How can a helix grip a surface that mixes small nonpolar side chains and tryptophan rings with charged groups and exposed backbone? It has to cover the greasy patches without leaving buried polar groups short of partners. That was the problem posed to a 68-residue minibinder by this site on an AAA family ATPase from Actinomycetes.

Target sequence: MNDDPALLVVVAGRPGTGKTTLAGALSARLGATCLRVDAVETALRRAGTDRPGVAGYAVAHELAAANLRLGGHVVVDAVCPVPDSRSAWRTTAEGAQARLVQLVTVLPDPVAHERRVRERAPDLVGQRVPTWEDVVRQPWEPWDSRRDGSAVAVDTTSRDAALAAAWAAVERAVGPQPLRPRGRRT

Starting binder sequence: SDQEKYQKIVADLGKDLKKAKNPKDARKAVRKAVKKLEKLGPDYDTPENKKYFAFQAYVKIMQLQQQQ

Backbone model:
């Protein structure tokens, strides 16, 4: 019987800091289910759901818990702007007896951050991409490890360096044992 | 133009933060940038822009702590 816990990796950070690219790459390496909160919110809004942001997180939490309980790894792509949104993922991991890894994507060059936001094109049908002004106005509470749990800042200036750093953080959380594979590939 | 001056303030903040060796340097970089922002007037001297500048110092401080 293999009793290694499933892994929940939360890729948090402000819009335009490279969460989606990093989450995708990590999901591919882990064989994990990738849950993108923006995609859930976009789908709910297209379906006519009022206040899709709250419902989007709620759907993502339930899908994460279900996949973790089946022994699958999960990677979450979510802004997590406030402590409540961060603690909810810790609760999900605890309830599924999964190991939590928290990564925060950062872009230390503010010129590069603004440029990425302004130049971003939609990659989801019906997606509303935030303006730079939206990003600046949106509150994003600095991460505090006592309040929010440990997180590793991942500098996304270089995509290759970001992936290497994020993967190293995942490996440290797992230890020397191999990661549990997601079910069979067919 | 004022937009060009704003963009230079942001670029200079980025350069100063890149050079910062400790939290005090990062906070000094933000104070310097905020003073320049105040000179541009209320379209740029906004609580949101100032909070974003402070956030970039937090990013630098987080990186410095992670290197230790």
């Amino acid at each position: 019987m293999n009793d290694d816990p499933a892994l929940l990796v939360v890729v948090a950070g402000r819009p335009g800091t490279g969460k989606t690219t990093l989450a995708g790459a990590l999901s591919a390496r882990l064989g994990a289910t990738c849950l993108r909160v923006d995609a859930v919110e976009t789908a709910l809004r297209r379906a006519g759901t009022d206040r899709p942001g709250v419902a989007g997180y709620a759907v993502a939490h339930e899908l994460a818990a279900a996949n973790l309980r089946l022994g699958g790894h999960v990677v979450v792509d979510a802004v997590c702007p406030v402590p409540d949104s961060r603690s909810a993922w810790r609760t999900t991991a605890e309830g599924a007896q999964a190991r939590l890894v928290q990564l925060v994507t950062v872009l230390p060059d503010p010129v590069a951050h603004e440029r990425r936001v302004r130049e971003r094109a939609p990659d989801l049908v019906g997606q509303r991409v935030p303006t730079w002004e939206d990003v600046v106005r949106q509150p994003w509470e600095p991460w505090d490890s006592r309040r929010d749990g440990s997180a590793v800042a991942v500098d996304t200036t270089s995509r290759d360096a970001a992936l290497a750093a994020a993967w190293a953080a995942v490996e440290r959380a797992v230890g020397p044992q191999p990661l549990r594979p997601r079910g069979r590939r067919t | 133009s004022d937009q060009e001056k704003y963009q230079k303030i942001v670029a200079d903040l980025g350069k100063d933060l890149k050079k910062a060796k400790n939290p005090k340097d990062a906070r000094k970089a933000v104070r310097k940038a905020v003073k320049k922002l105040e000179k541009l007037g209320p379209d740029y001297d906004t609580p949101e822009n100032k909070k974003y500048f402070a956030f970039q110092a937090y990013v630098k401080i987080m990186q410095l702590q992670q290197q230790q």

All structures and binding outcomes described here were computed, and none was measured.

The starting binder engaged the target mainly through helix 3, with contacts running from Glu48 to Gln66, while Val10 of helix 1 rested against target Pro110. Each variant was made from the best design so far, called the parent sequence, and compared with it.

When placed in the parent sequence, p.Phe55Leu + p.Met62Leu shifted predicted binding very unfavorably. Binder Phe55 had lain against target Arg14 and Trp140, and binder Met62 against target Ala153. The variant could not be placed reliably. An aromatic face suits both arginine and tryptophan, so losing the ring may have contributed.

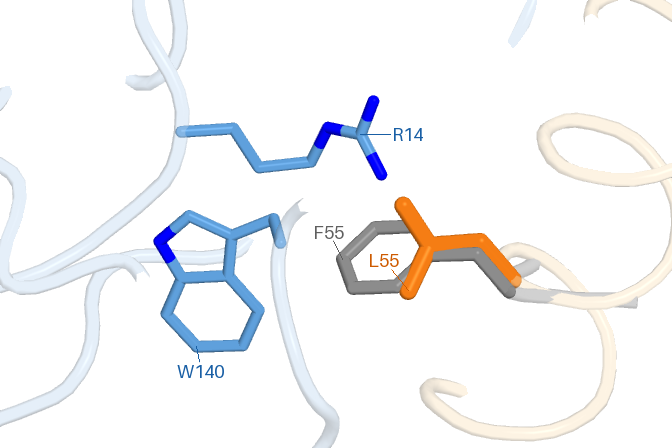
The p.Phe55Leu change is overlaid on the parent pose beside target Arg14 and Trp140, with the old side chain gray, the new one orange and target residues blue. Each close-up shows one of several predicted models, with close polar atoms joined by dashes; the description keeps to bonds found in a majority of the models.

For the p.Glu4Lys + p.Met62Lys variant, computed affinity declined steeply, and no dependable pose emerged. Binder Glu4, in helix 1, had made no consistent target contact. Suspicion therefore fell on Lys62, which would bring a charge to the nonpolar contact with target Ala153.

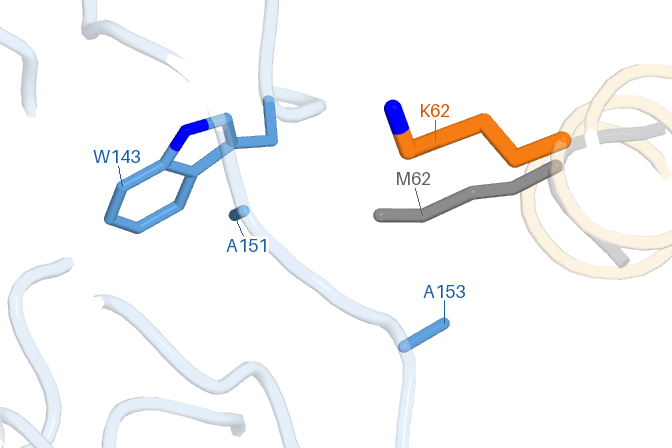
The p.Met62Lys change is overlaid on the parent pose near target Trp143, Ala151 and Ala153.

With p.Tyr52Phe + p.Gln56Arg present, the binder's modelled hold loosened greatly. Binder Tyr52 had touched target Pro110, His113 and Trp132 and hydrogen-bonded to the histidine. Binder Gln56 had touched Pro110 and bonded to the backbone of target Leu107. Phenylalanine lacks the hydroxyl, and arginine cannot accept a hydrogen bond as glutamine can, so polar links may have been lost without replacement. The variant's position remained uncertain.

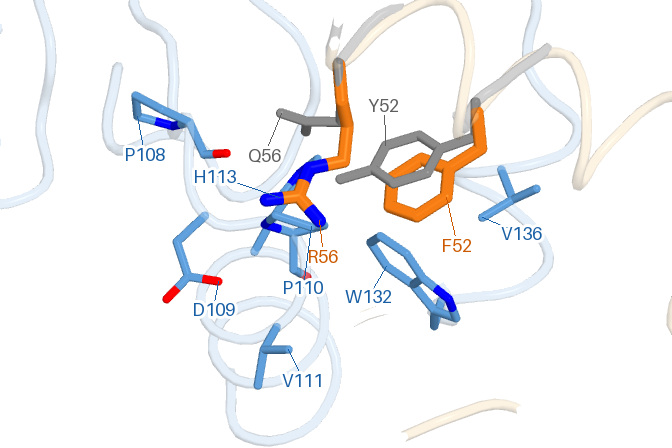
The p.Tyr52Phe + p.Gln56Arg changes are overlaid on the parent pose near target Pro110, His113 and Trp132.

In this binder, p.Gln56Arg + p.Met62Lys sharply reduced predicted binding and left no trustworthy pose. The neutral side chains that had met target Leu107, Pro110 and Ala153 both became cations. Stripping water from a charge is costly, and either change could have incurred that cost.

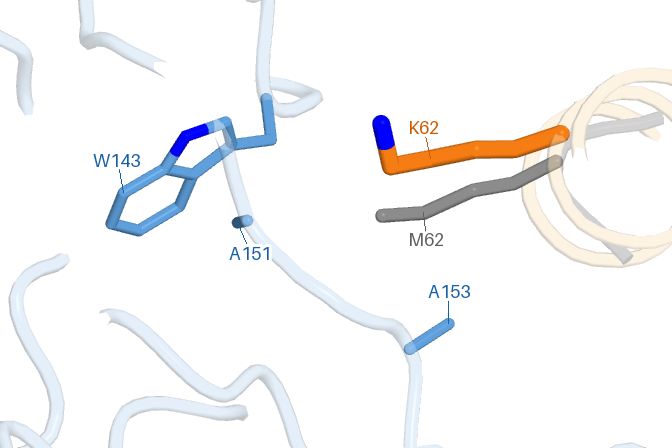
Target Trp143, Ala151 and Ala153 are drawn around p.Met62Lys, superimposed on the parent pose.

Comparing p.Gln56Trp + p.Gln66Met with the parent sequence gave a large predicted advantage to the parent. Binder Gln66 had contacted target Val152 and Ala153 and bonded to the latter's backbone, so both replaced glutamines had been backbone partners. The binder now sat differently: Trp56 met target Val82, Pro83 and Asp84, hydrogen-bonding to the aspartate, and Met66 met target His61 and Thr91. These new contacts apparently did not make up for the old arrangement.

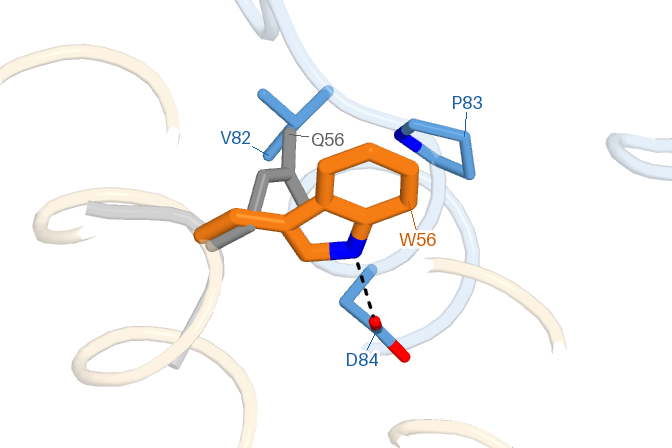
The p.Gln56Trp change appears beside target Val82, Pro83 and Asp84, with the old binder laid onto the new pose.

Introducing p.Phe55Met + p.Gln66Asn shifted computed binding far in the unfavorable direction, with no clear placement. Methionine offers no flat ring to target Arg14 and Trp140. Asparagine keeps the amide but is one carbon shorter, and may have fallen short of the target's Ala153 backbone.

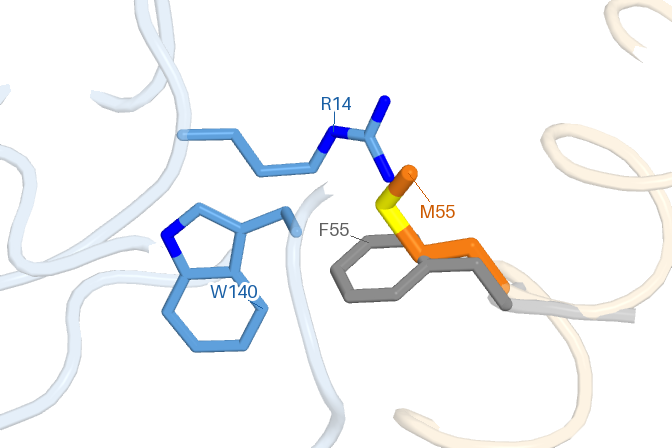
The p.Phe55Met change is superimposed on the parent pose beside target Arg14 and Trp140.

For p.Phe55Leu + p.Tyr58Trp, predicted affinity fell a long way. Binder Tyr58 had rested on target Pro142 and Trp143, hydrogen-bonding to the Trp143 backbone. Tryptophan is bulkier and puts its donor elsewhere, but the pose was unresolved, and the accompanying loss of the ring at binder position 55 could equally have been responsible.

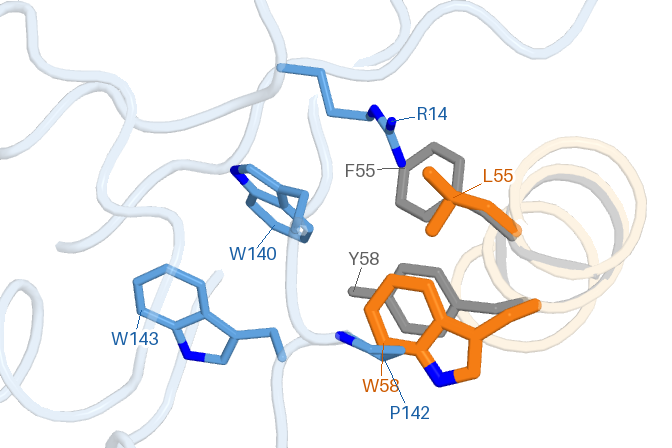
The p.Phe55Leu + p.Tyr58Trp changes are overlaid on the parent pose with target Arg14, Trp140, Pro142 and Trp143.

Given p.Phe55Asp + p.Gln66Tyr, the binder's hold was expected to loosen severely, and no reliable complex was found. Aspartate might seem a natural partner for target Arg14, but it offers little surface to target Trp140. Tyrosine also removed the amide that had bonded to target Ala153, giving another possible cause.

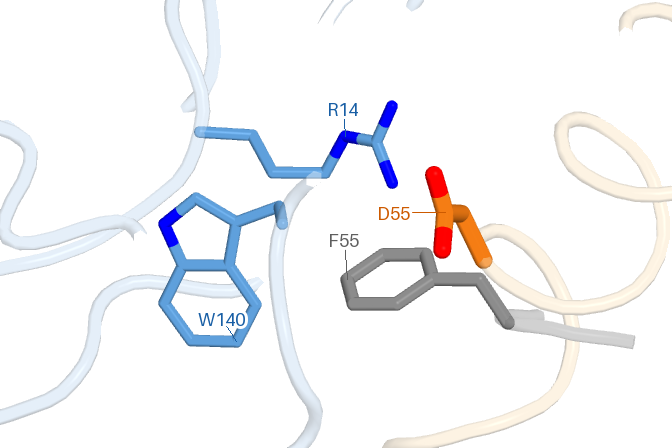
The p.Phe55Asp change is laid onto the parent pose next to target Arg14 and Trp140.

In this binder, p.Ala11Ser + p.Gln56Asn greatly reduced modelled binding. Binder Ala11, in helix 1, had only grazed target Val111. The shorter amide at binder position 56 may have lost its reach to target Leu107 while gaining nothing else, although the placement was too uncertain to confirm this.

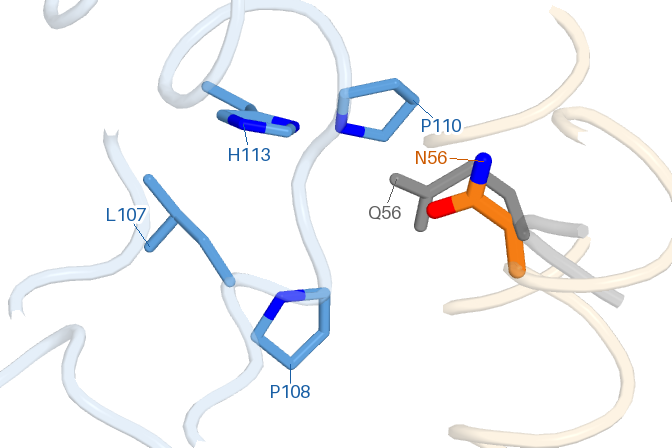
The p.Gln56Asn change is shown with target Leu107, Pro108, Pro110 and His113.

Between p.Tyr6Met + p.Glu48Met and the parent sequence, predicted binding strongly favored the parent. Binder Glu48 had lain against target Val136 and Arg137, and methionine would forfeit any charge attraction to that arginine. Binder Tyr6 had no lasting target contact, though it might have supported the fold from helix 1. The variant had no settled pose.

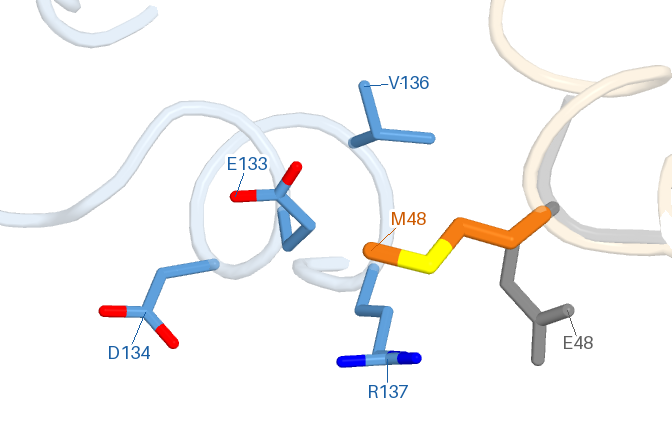
The p.Glu48Met change is overlaid on the parent pose near target Glu133, Asp134, Val136 and Arg137.

Placed in the parent sequence, p.Tyr6Leu + p.Phe55Trp moved computed binding sharply for the worse and left the pose in doubt. Binder position 55 stayed aromatic, but the larger ring system may have fitted poorly against target Arg14 and Trp140. An effect of the helix 1 change could not be excluded.

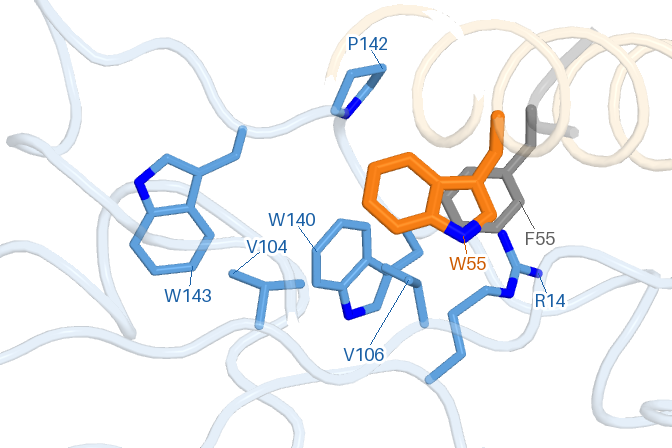
The p.Phe55Trp change is shown among target Arg14, Val104, Val106, Trp140, Pro142 and Trp143.

For the p.Gly14Leu + p.Gln63Ile variant, predicted affinity dropped heavily, with no convincing pose. Binder Gly14, in helix 1, had just brushed target Pro110, while binder Gln63 had touched target Pro108 and hydrogen-bonded to Asp155. Added bulk at position 14, or isoleucine's branch close to the helix backbone, could have spoiled the fit. The starting binder remained the parent sequence.

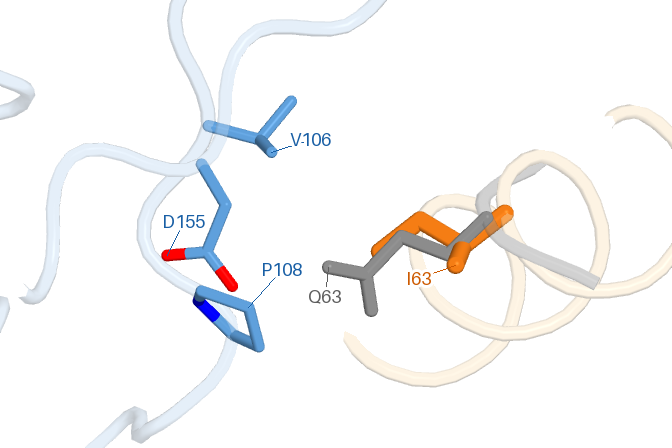
The p.Gln63Ile change is superimposed on the parent pose near target Val106, Pro108 and Asp155.

With p.Tyr52Met + p.Gln56Tyr present, the binder's modelled hold tightened. Binder Met52 kept the contact with target Trp132 and reached Arg14 and Val136, leaving Pro110 and His113. Binder Tyr56 gave up the bond to target Leu107, lay against Pro110 and His113, and took over the hydrogen bond to the histidine. The changes seemed to cooperate: moving the tyrosine one helical turn preserved the histidine's partner and let a flexible, nonpolar chain settle beside the tryptophan. Neither was tested alone, and both were carried forward.

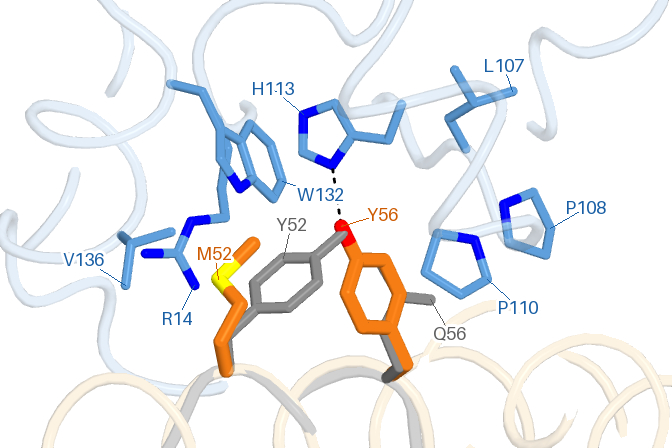
The p.Tyr52Met + p.Gln56Tyr changes are shown with target Arg14, Leu107, Pro110, His113, Trp132 and Val136.

In this new parent sequence, p.Phe55Tyr + p.Tyr58Asn boosted predicted binding. Binder Tyr55 retained a six-membered ring against target Arg14 and Trp140. In the parent, binder Tyr58 had contacted target Trp140 and Pro142 and bonded to the Trp143 backbone, whereas Asn58 touched only Pro142. The contacts therefore did not explain the gain, and it could not be assigned to either change. Both joined the parent sequence.

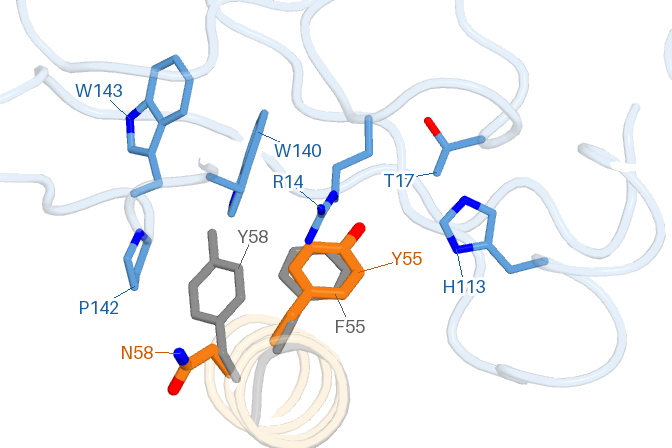
The p.Phe55Tyr + p.Tyr58Asn changes are shown with target Arg14, Trp140, Pro142 and Trp143.

Setting p.Ala11Lys + p.Gln63Leu against the parent sequence produced roughly a tie in predicted binding. Binder Lys11 made fuller contact with target Val111 than alanine had. Binder Leu63 lost glutamine's hydrogen bond to target Asp155 but nestled against Val106, Pro108, Ala153 and Asp155. Extra packing may have offset the lost bond. Neither change was kept.

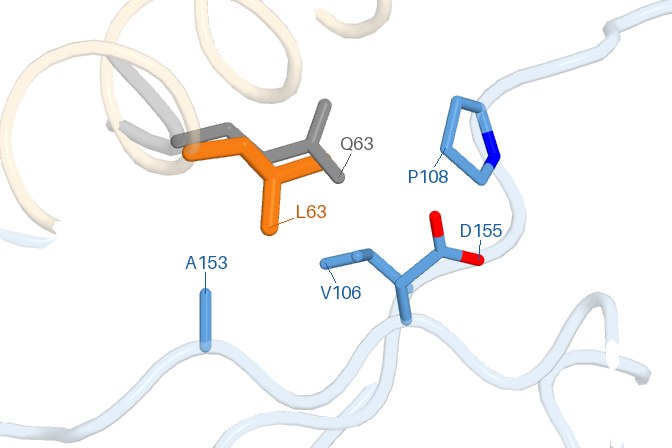
The p.Gln63Leu change is shown with target Val106, Pro108, Ala153 and Asp155.

The best design overall thus carried p.Tyr52Met + p.Phe55Tyr + p.Gln56Tyr + p.Tyr58Asn. It was predicted to bind far better than the starting binder, and its interface was modelled with confidence.

Final binder sequence: SDQEKYQKIVADLGKDLKKAKNPKDARKAVRKAVKKLEKLGPDYDTPENKKMFAYYANVKIMQLQQQQ

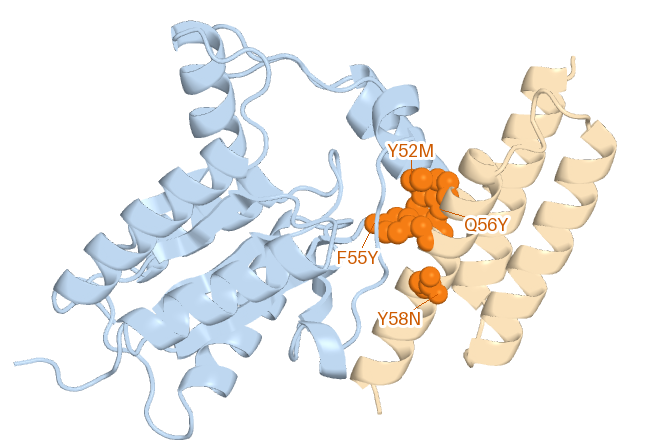
The whole final complex is shown with the target pale blue, the binder pale orange and the side chains that differ from the start as orange spheres.

For this target, the predictions favored an interface carried by binder helix 3, with support from Val10 against target Pro110. They favored a flexible, nonpolar methionine at binder position 52, beside target Trp132, paired with a tyrosine at 56 that covered target Pro110 and bonded to His113. Binder position 55 did best with phenylalanine or tyrosine against target Arg14 and Trp140, and alongside Tyr55 a small asparagine sufficed at 58. The favored design also kept Glu48 near target Arg137, nonpolar Val59 on target Val106 and Pro108, Met62 on target Ala151 and Ala153, and the Gln66 amide on the target's Ala153 backbone. Binder position 63 accepted glutamine bonding to target Asp155 or, together with Lys11, a well-packed leucine.

The predictions argued against leucine, methionine, aspartate or tryptophan at binder position 55, against arginine, asparagine or tryptophan at 56, against lysine or leucine at 62, and against the replacements tried for Gln66. Because every variant carried a pair of changes, these cautions were firmest where losses recurred with different partners.